The site on this target, a transglutaminase family protein from Desulfobacterales, offers a binder an uneven surface of helices and loops. Nonpolar side chains and prolines lie beside polar groups and charged glutamates, so a partner has to cover the greasy parts while accommodating groups that would otherwise bond to water. A 94-residue minibinder was altered against this surface, with each design compared to the best one so far, the incumbent. All structures and effects described here were computed, not measured.

Target sequence: MEKAYLQKSVYCDFDHTAVSSLARDLAKDEQGPARVTEAAFKYIRDNIRFGFDLVRVKASETLSKGYGVCYNKSLLLVALLRSNKIPSRMAYYPVNREFMRPAMGEACQTLTESFNHCFTQVLLNGEWIATDATLDTATYQKLFKPFQVSWGIDWNGKEDMQLYTEHITGPVVVIEDIDTAIQKDMGNVLPPPSEADAFFGPANQQMWQAVAAGS

Starting binder sequence: MAAVLSALFFILFERTDEDIEILREVLGDDVDDVLDMIDEIREEPDKEKRAELIEKAVKKLGKGLKRNGVPKKEAELIQRIFRYYLKFYFLFLN

Here is the predicted structure of the unmutated complex.
């Protein structure tokens, strides 16, 4: 139902002033939902850096932090699209842990064998089209492209986009209720939100330093 | 603080002399005991016993931090984050 994919929620908080203002600014010079979506995609890809964070983070908080993982960046994109009355939803597919070897090296062996990679589906011209702003250009170019991956980070606003295609292990699953899905966080082994920056700091700083090094 | 957390995180994967020396500055002579306790957790196959060993390692870290003058608030945060690193790495991932 298209109405379900227009709703705000606690975590999809597009009534927050920072989110609603950005959504308006991205749409004001664009004609039609596809162009608005492409503008929002490009903004998030290149202005919200890839970085580790808890999944249970509001769209407005990811915007304020300026970084996030696939779930965070997909949620922010959905928030911007829904603020512009464009039906959109989060979805995921399972990937083998090797998908992170370009960014983590040998440490990817410490991940669970399967991870759910999250992306955005947007309703354009009667069809659900996949878009994925997870990897910023610098992170992709520095860490992933050297591995000769078969996928890229450009999206043309029309066709399905997929990351990590060599590592996909199963079908797409649509997230019907964002808040329920992201509240299934692994709270016993992860810190509370107030300590997330301290917990993820070492991994993020190493990655961001590697992205900035050279060239 | 950030350097200590980074050293605690990365010694779970690979121990460098640089990370060990960062930890020695805040743990003094206790650093070797903490490293040995991490090895004991790694070698223990039973998750319930790992959980007990994790708490022992966190307590040893806290005692070492206090003895070396780390302010109470910082020592408590370091202990909480270290506990999460150990739980995540040894109880969830491995």
């Amino acid at each position: 139902m298209e109405k379900a994919y227009l709703q705000k929620s606690v975590y999809c908080d597009f009534d927050h002033t920072a989110v609603s203002s950005l959504a308006r600014d991205l749409a004001k010079d664009e004609q039609g939902p596809a162009r608005v979506t492409e503008a929002a995609f490009k903004y998030i890809r290149d202005n919200i850096r890839f970085g580790f964070d808890l999944v249970r983070v509001k769209a407005s908080e990811t915007l304020s932090k300026g970084y996030g993982v696939c779930y965070n960046k997909s949620l922010l994109l959905v928030a911007l699209l829904r603020s512009n009355k464009i039906p959109s939803r989060m979805a995921y597919y399972p990937v083998n842990r090797e998908f992170m070897r370009p960014a983590m090296g040998e440490a990817c062996q410490t991940l669970t064998e399967s991870f759910n990679h999250c992306f955005t589906q947007v309703l354009l011209n009667g069809e659900w089209i996949a878009t994925d702003a997870t990897l910023d250009t610098a992170t992709y170019q520095k860490l992933f492209k050297p591995f000769q991956v078969s996928w890229g980070i450009d999206w043309n606003g029309k066709e399905d986009m997929q990351l990590y295609t060599e590592h996909i292990t199963g079908p797409v699953v649509v997230i019907e209720d964002i808040d329920t899905a992201i509240q299934k966080d692994m709270g016993n082994v992860l810190p509370p939100p107030s300590e997330a920056d301290a917990f993820f700091g070492p991994a993020n700083q190493q990655m961001w330093q590697a992205v900035a090094a050279g060239s | 603080m950030a350097a200590v957390l980074s050293a605690l995180f990365f010694i779970l994967f690979e121990r460098t002399d640089e990370d060990i020396e960062i930890l020695r500055e805040v743990l003094g002579d206790d650093v070797d005991d903490v490293l040995d306790m991490i090895d004991e957790i790694r070698e223990e196959p039973d998750k319930e016993k790992r959980a007990e060993l994790i708490e022992k390692a966190v307590k040893k870290l806290g005692k070492g931090l206090k003895r070396n003058g780390v302010p109470k608030k910082e020592a408590e945060l370091i202990q909480r984050i270290f506990r999460y690193y150990l739980k995540f790495y040894f109880l969830f991932l491995n």

## Design 1: Tyr85→His

The binder's Tyr85, in helix 5, lay against the target's Phe199 and hydrogen-bonded to the backbone of Ala198 and Phe199. With His swapped in, the binder was predicted to bind much like the incumbent, which stayed. Histidine kept both interactions with Phe199 but lost the bond to Ala198, so the smaller ring apparently did most of the same job.

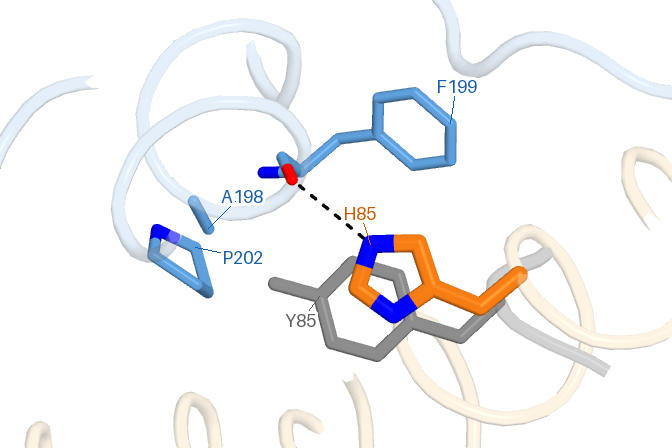
Tyr85→His beside the target's Ala198, Phe199 and Pro202, with the old side chain gray, the new one orange and target residues blue. The close-ups each come from a single predicted structure, whose polar contacts are dashed; the text counts only contacts that most of the models share.

## Design 2: Lys87→Tyr

Lys87, also in binder helix 5, rested on the target's Val189. As a result of Lys87→Tyr, much of the predicted affinity was lost, and the swap was dropped. Tyrosine left Val189 and only grazed the target's Asn188. A rigid ring probably could not follow the path of lysine's flexible hydrocarbon stem.

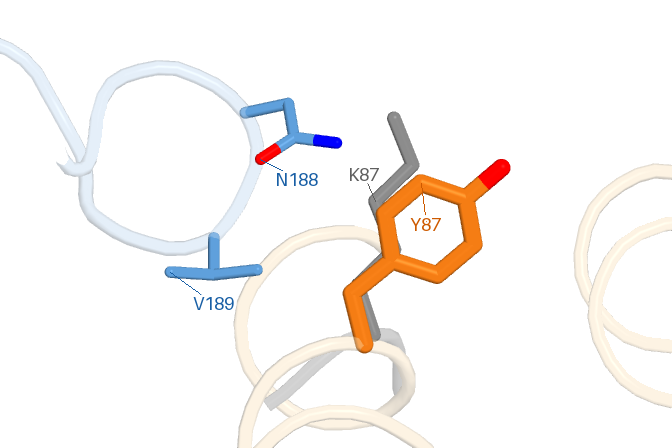
Lys87→Tyr with the target's Asn188 and Val189.

## Design 3: Phe13→Ile

Phe13, in binder helix 1, covered the target's Ala107 and Thr110. Phe13→Ile yielded a binder modelled to grip about as firmly as the incumbent, and it was not adopted. Isoleucine touched the same residues, suggesting that their methyl groups needed nonpolar cover but no aromatic ring.

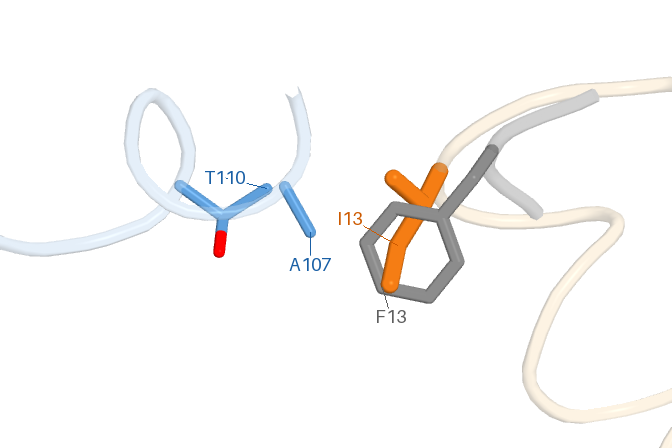
Phe13→Ile with the target's Ala107 and Thr110.

## Design 4: Phe88→Ile

Phe88, in binder helix 5, sat against the target's Leu190 and Phe199. For predicted binding, Phe88→Ile was beneficial, and this design became the incumbent. Isoleucine kept Phe199 and exchanged Leu190 for the target's Thr110 and Val189. The binder's Phe9 also reached the target's Ala107, while its Tyr89 lost Thr110. The compact, branched side chain may have let the binder settle better between the target's helices.

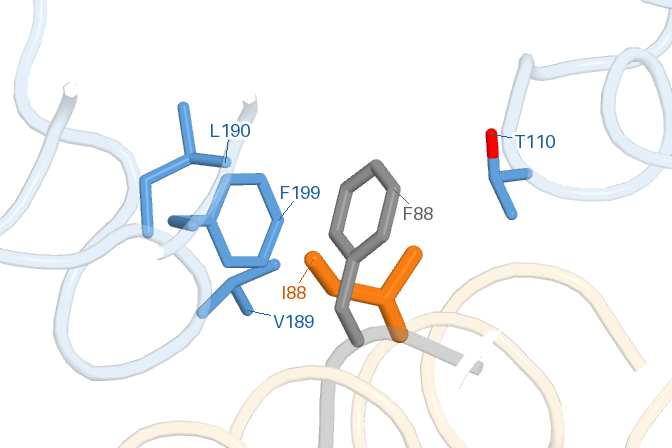
Phe88→Ile among the target's Thr110, Val189, Leu190 and Phe199.

## Design 5: Tyr89→Arg

The binder's Tyr89 now only brushed the target's Gln109. According to the structural model, Tyr89→Arg decreased binding, so tyrosine stayed. Arginine made no lasting contact with the target. The ring may have provided useful cover at the edge of the interface, although so light a contact hardly explains the loss.

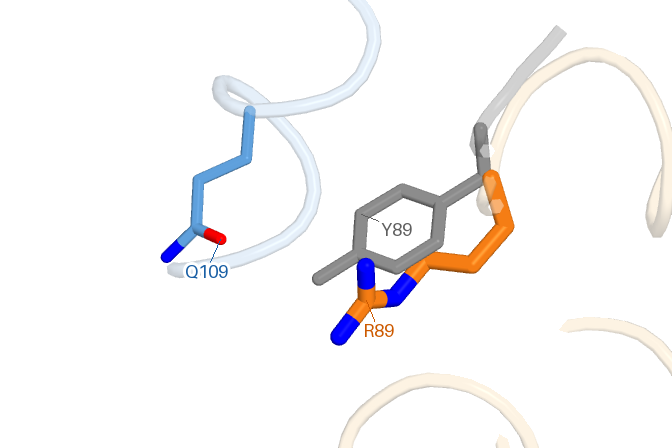
Tyr89→Arg near the target's Gln109.

## Design 6: Tyr84→Phe

Tyr84, in binder helix 5, spread across the target loop at Val189, Leu190, Pro191 and Pro192, and also met Phe199. The Tyr84→Phe variant lost much of its predicted affinity and was discarded. It could not be placed reliably on the target. Only a hydroxyl had been removed, which suggests that this group mattered, but it had no identified hydrogen bond to the target and the contacts leave the result unexplained.

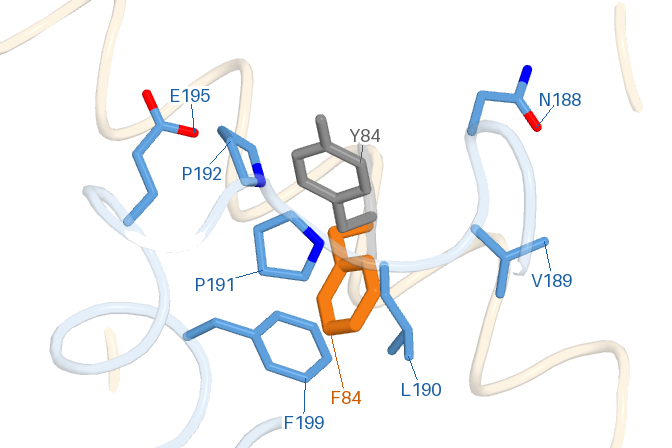
Tyr84→Phe, laid onto the incumbent's pose, beside the target's Asn188 to Pro192, Glu195 and Phe199.

## Design 7: Phe13→Met + Tyr84→Leu

In the incumbent, Phe13 touched the target's Glu106, Ala107 and Thr110, while Tyr84 spanned the Val189 loop and Phe199. With Met and Leu swapped in, the binder ended up far weaker in the prediction, and neither was kept. Its position on the target became uncertain. Losing tyrosine's broad face was a plausible cause, given design 6, but the two swaps could not be separated.

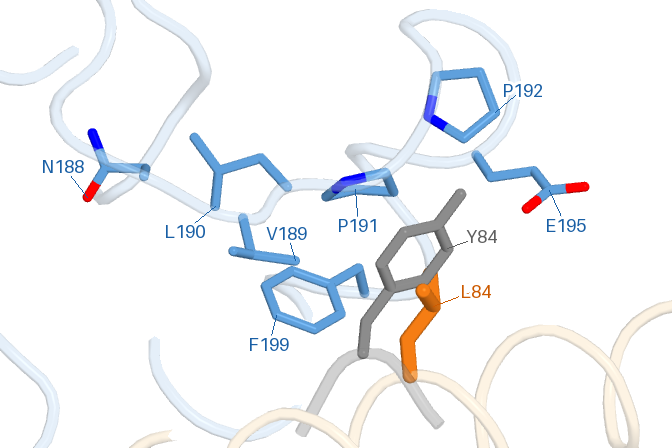
The Tyr84→Leu swap with the target's Asn188 to Pro192, Glu195 and Phe199.

## Design 8: Leu5→Asp

Leu5, early in binder helix 1, leaned on the target's Ala198. Following Leu5→Asp, computed affinity fell steeply, and leucine was retained. No dependable binding arrangement emerged. An alanine methyl offers a carboxylate nothing in return for the water it sheds, which probably made this a poor place for a charge.

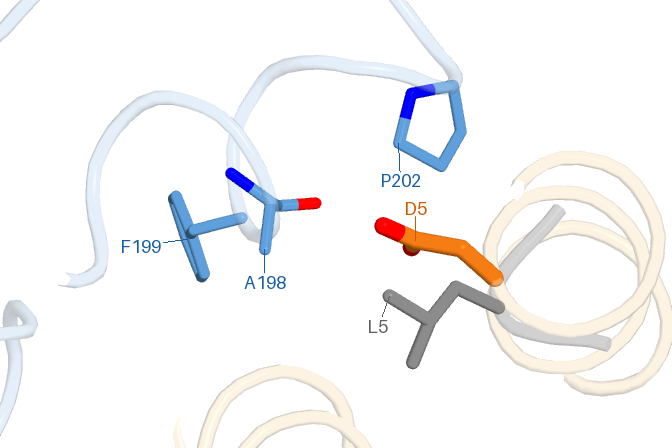
Leu5→Asp, laid onto the incumbent's pose, near the target's Ala198, Phe199 and Pro202.

## Design 9: Phe10→Gln

Phe10, in binder helix 1, lay over the target's Pro202 and Gln206. Phe10→Gln gave a binder expected to grip far less firmly than the incumbent, and it was set aside. Glutamine lost Pro202 and scarcely reached Gln206, and the binder's Tyr84 slipped off the target's Pro192. Aromatic faces stack well on proline rings, an interaction that a flexible polar side chain probably could not replace.

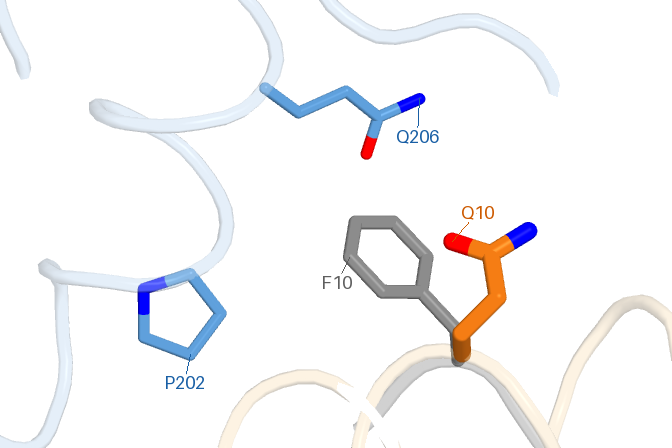
Phe10→Gln with the target's Pro202 and Gln206.

## Design 10: Glu14→Tyr

Glu14, in a binder loop just past helix 1, had no persistent contact with the target. For modelled binding, Glu14→Tyr was essentially inconsequential, and the incumbent stood. Tyrosine merely skimmed the target's Gln206, so the position was probably too peripheral for a ring to bury much surface.

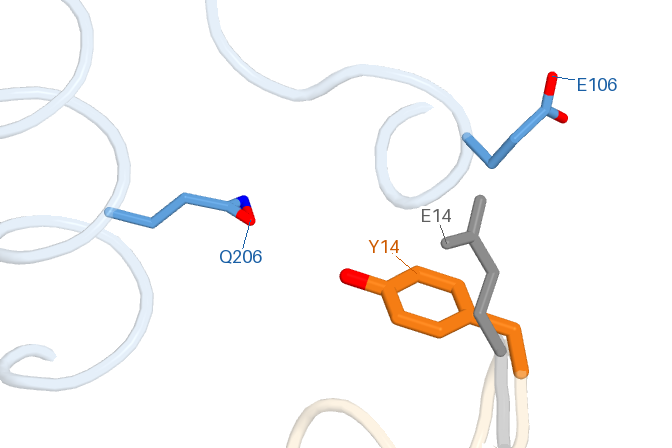
Glu14→Tyr near the target's Glu106 and Gln206.

## Design 11: Phe13→Arg + Tyr84→Val

These swaps replaced the binder's cover on the target's Glu106, Ala107 and Thr110 (Phe13) and on the Val189 loop and Phe199 (Tyr84). In the structural model, the pair greatly decreased binding and was rejected. The binder had no well-defined placement. Valine was probably too short to span the loop, and arginine brought charge to a partly nonpolar patch, so either or both could have been responsible.

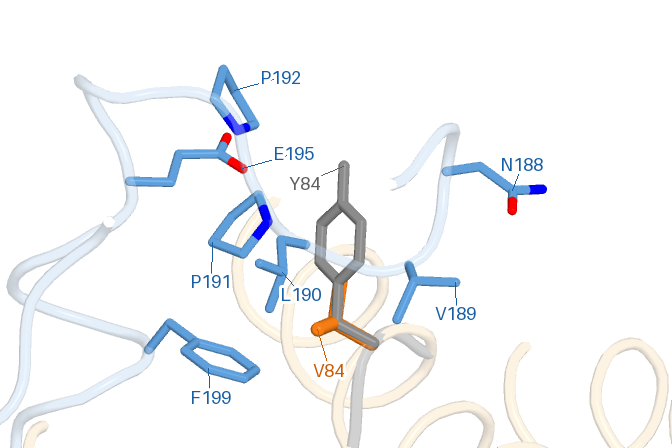
The Tyr84→Val swap, laid onto the incumbent's pose, beside the target's Asn188 to Pro192, Glu195 and Phe199.

## Design 12: Phe9→Trp + Tyr84→Asp

Phe9, in binder helix 1, bridged two target helices at Ala107, Thr110, Pro202 and Ala203, while Tyr84 covered the Val189 loop and Phe199. The Phe9→Trp + Tyr84→Asp variant suffered a large loss of predicted affinity and was not carried forward. The model found no trustworthy pose. Aspartate put a charge against a nonpolar loop and tryptophan may have crowded the space between the helices, but their separate costs were unknown.

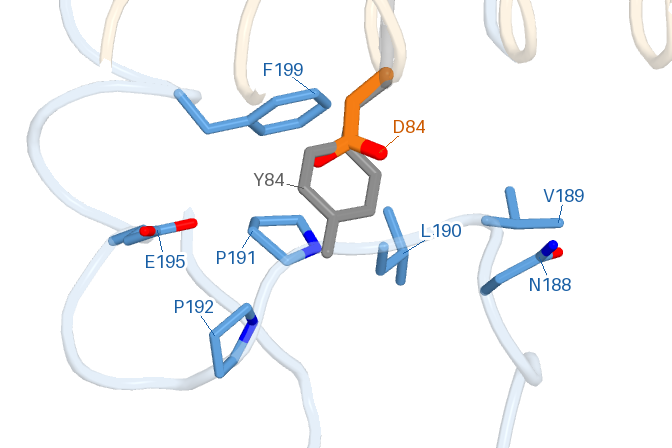
The Tyr84→Asp swap, laid onto the incumbent's pose, beside the target's Asn188 to Pro192, Glu195 and Phe199.

## Design 13: Ser6→Asp

Ser6, in binder helix 1, fitted against the target's Pro202. With Asp swapped in, the binder was predicted to be much weaker, so serine remained. Aspartate made only glancing contact with the proline. A larger, strongly hydrated side chain was probably unable to approach the nonpolar ring as closely.

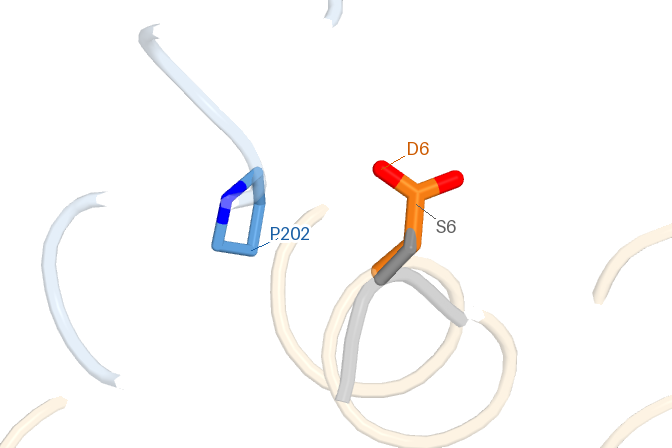
Ser6→Asp beside the target's Pro202.

## Design 14: Ile81→Gln

Ile81, in binder helix 5, nestled against the target's Ala198 and Phe199. As a result of Ile81→Gln, expected affinity dropped sharply, and the swap was abandoned. The variant could not be docked with confidence. An amide would probably lack hydrogen-bond partners between these nonpolar side chains, where isoleucine needed none.

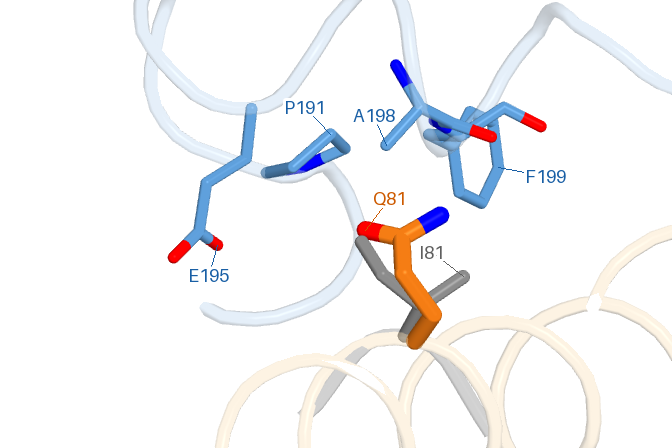
Ile81→Gln, laid onto the incumbent's pose, near the target's Pro191, Glu195, Ala198 and Phe199.

## Design 15: Tyr85→His

The swap from design 1 recurred, now in a binder carrying Ile88, where Tyr85 touched the target's Phe199 and hydrogen-bonded to its backbone. It yielded a binder predicted to grip more firmly, which became the incumbent. Histidine preserved both interactions. The binder's Leu77 gained the target's Ala198, while its Arg80 lost nonpolar contact with Glu195 and its Tyr84 left Pro192.

These shifts do not clearly explain the gain. One possibility is that tyrosine's bond to the target's Ala198 was already absent in this background, so histidine no longer had to give it up. A swap's value evidently could depend on its neighbours.

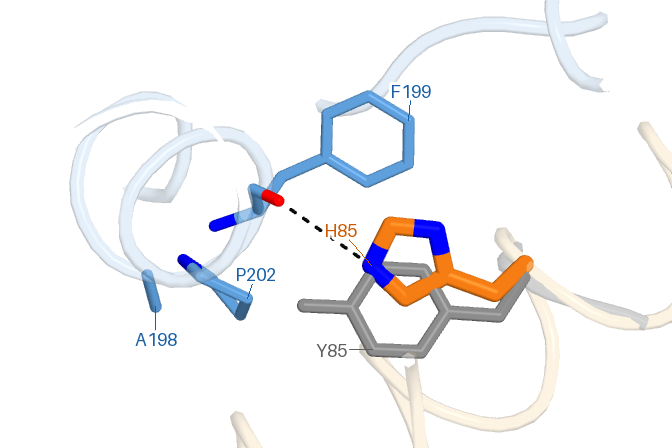
Tyr85→His with the target's Ala198, Phe199 and Pro202.

## Design 16: Leu53→Lys + Leu93→His

Leu53, in binder helix 4, had no regular target contact, while Leu93, at the end of helix 5, lay on the target's Thr110, Leu111 and Thr112. For computed binding, the pair was beneficial, and both swaps entered the incumbent.

Lys53 stayed clear of the target. His93 kept leucine's contacts, hydrogen-bonded to the backbone of the target's Thr110, and used its own backbone to bond to the target's Arg97. The binder's Asn94 added bonds to Arg97 and the target's Gln109 backbone, while its Leu77 lost Ala198. This polar network plausibly secured the binder's tail, although neither swap was tested alone.

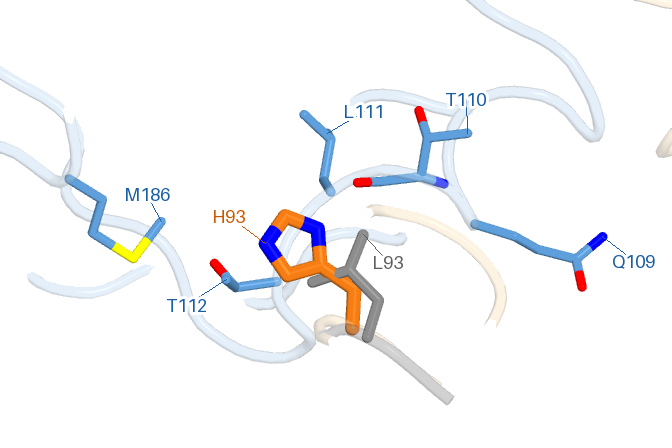
The Leu93→His swap with the target's Gln109, Thr110, Leu111, Thr112 and Met186.

## Design 17: Phe10→Arg

The binder's Phe10 still covered the target's Pro202 and Gln206. According to the model, Phe10→Arg decreased binding severely, and phenylalanine was kept. Like glutamine before it, arginine lost Pro202 and only grazed Gln206. The binder's Phe9 also moved from the target's Thr110 to Ala203. Both replacements pointed to a need for a nonpolar face over the proline.

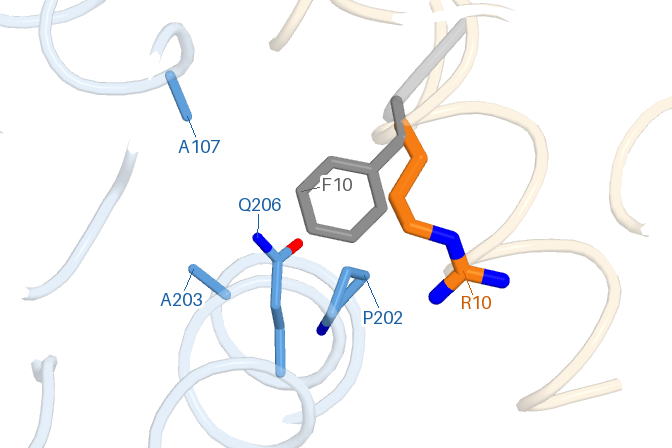
Phe10→Arg near the target's Ala107, Pro202, Ala203 and Gln206.

## Design 18: Arg80→Leu

Arg80, in binder helix 5, formed a salt bridge with the target's Glu195. The Arg80→Leu variant lost a great deal of predicted affinity and was discarded. Its placement on the target was unresolved. Leucine cannot pair with a carboxylate, so the salt bridge had probably helped to fix the binder's position.

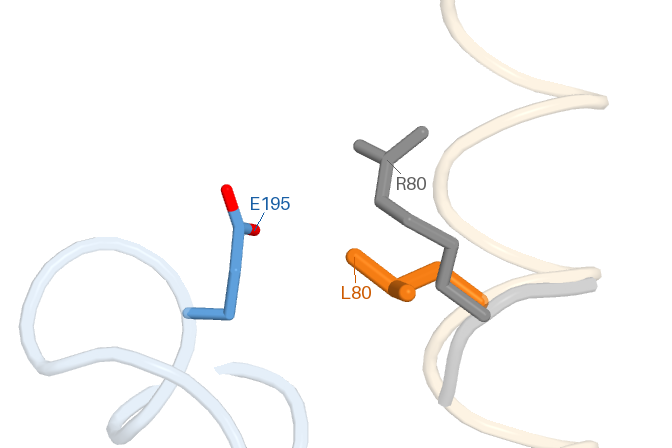
Arg80→Leu beside the target's Glu195.

## The final design

The best design overall was design 16, which carried Leu53→Lys + Tyr85→His + Phe88→Ile + Leu93→His. It was predicted to bind far better than the starting binder, with a confidently modelled interface.

Final binder sequence: MAAVLSALFFILFERTDEDIEILREVLGDDVDDVLDMIDEIREEPDKEKRAEKIEKAVKKLGKGLKRNGVPKKEAELIQRIFRYHLKIYFLFHN

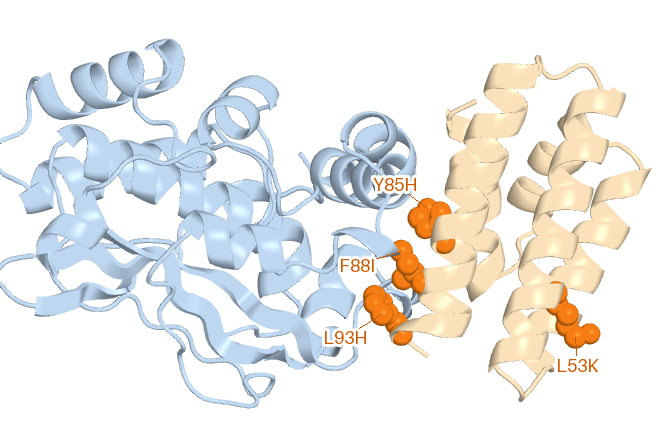
The whole final complex, with the target pale blue, the binder pale orange and the side chains that differ from the start as orange spheres.

## What the target wants

The predictions favor a largely nonpolar face built from binder helices 1 and 5. On helix 1, they favor Leu5 against the target's Ala198, a small Ser6 and an aromatic Phe10 against its Pro202, and nonpolar cover for its Ala107 and Thr110, where position 13 accepted either Phe or Ile. Phe9 bridged the target's helices but was never varied alone.

On helix 5, they favor Ile81 and Ile88 against the target's Phe199, together with His85, which also bonded to that residue's backbone. Position 84 appeared to need tyrosine itself over the target's Val189 loop, since even phenylalanine fell far short.

Around this core, the predictions favor polar groups with specific partners. The binder's Arg80 paired with the target's Glu195, and its Tyr89 ended up hydrogen-bonded to Gln109. Its His93 and Asn94 engaged the target's Arg97 and nearby backbone, in a design that also carried Lys53.

They disfavor aspartate at binder positions 5 and 6, polar or charged replacements for Phe10 and Ile81, tyrosine in place of Lys87, arginine in place of Tyr89, and removal of the Arg80 salt bridge.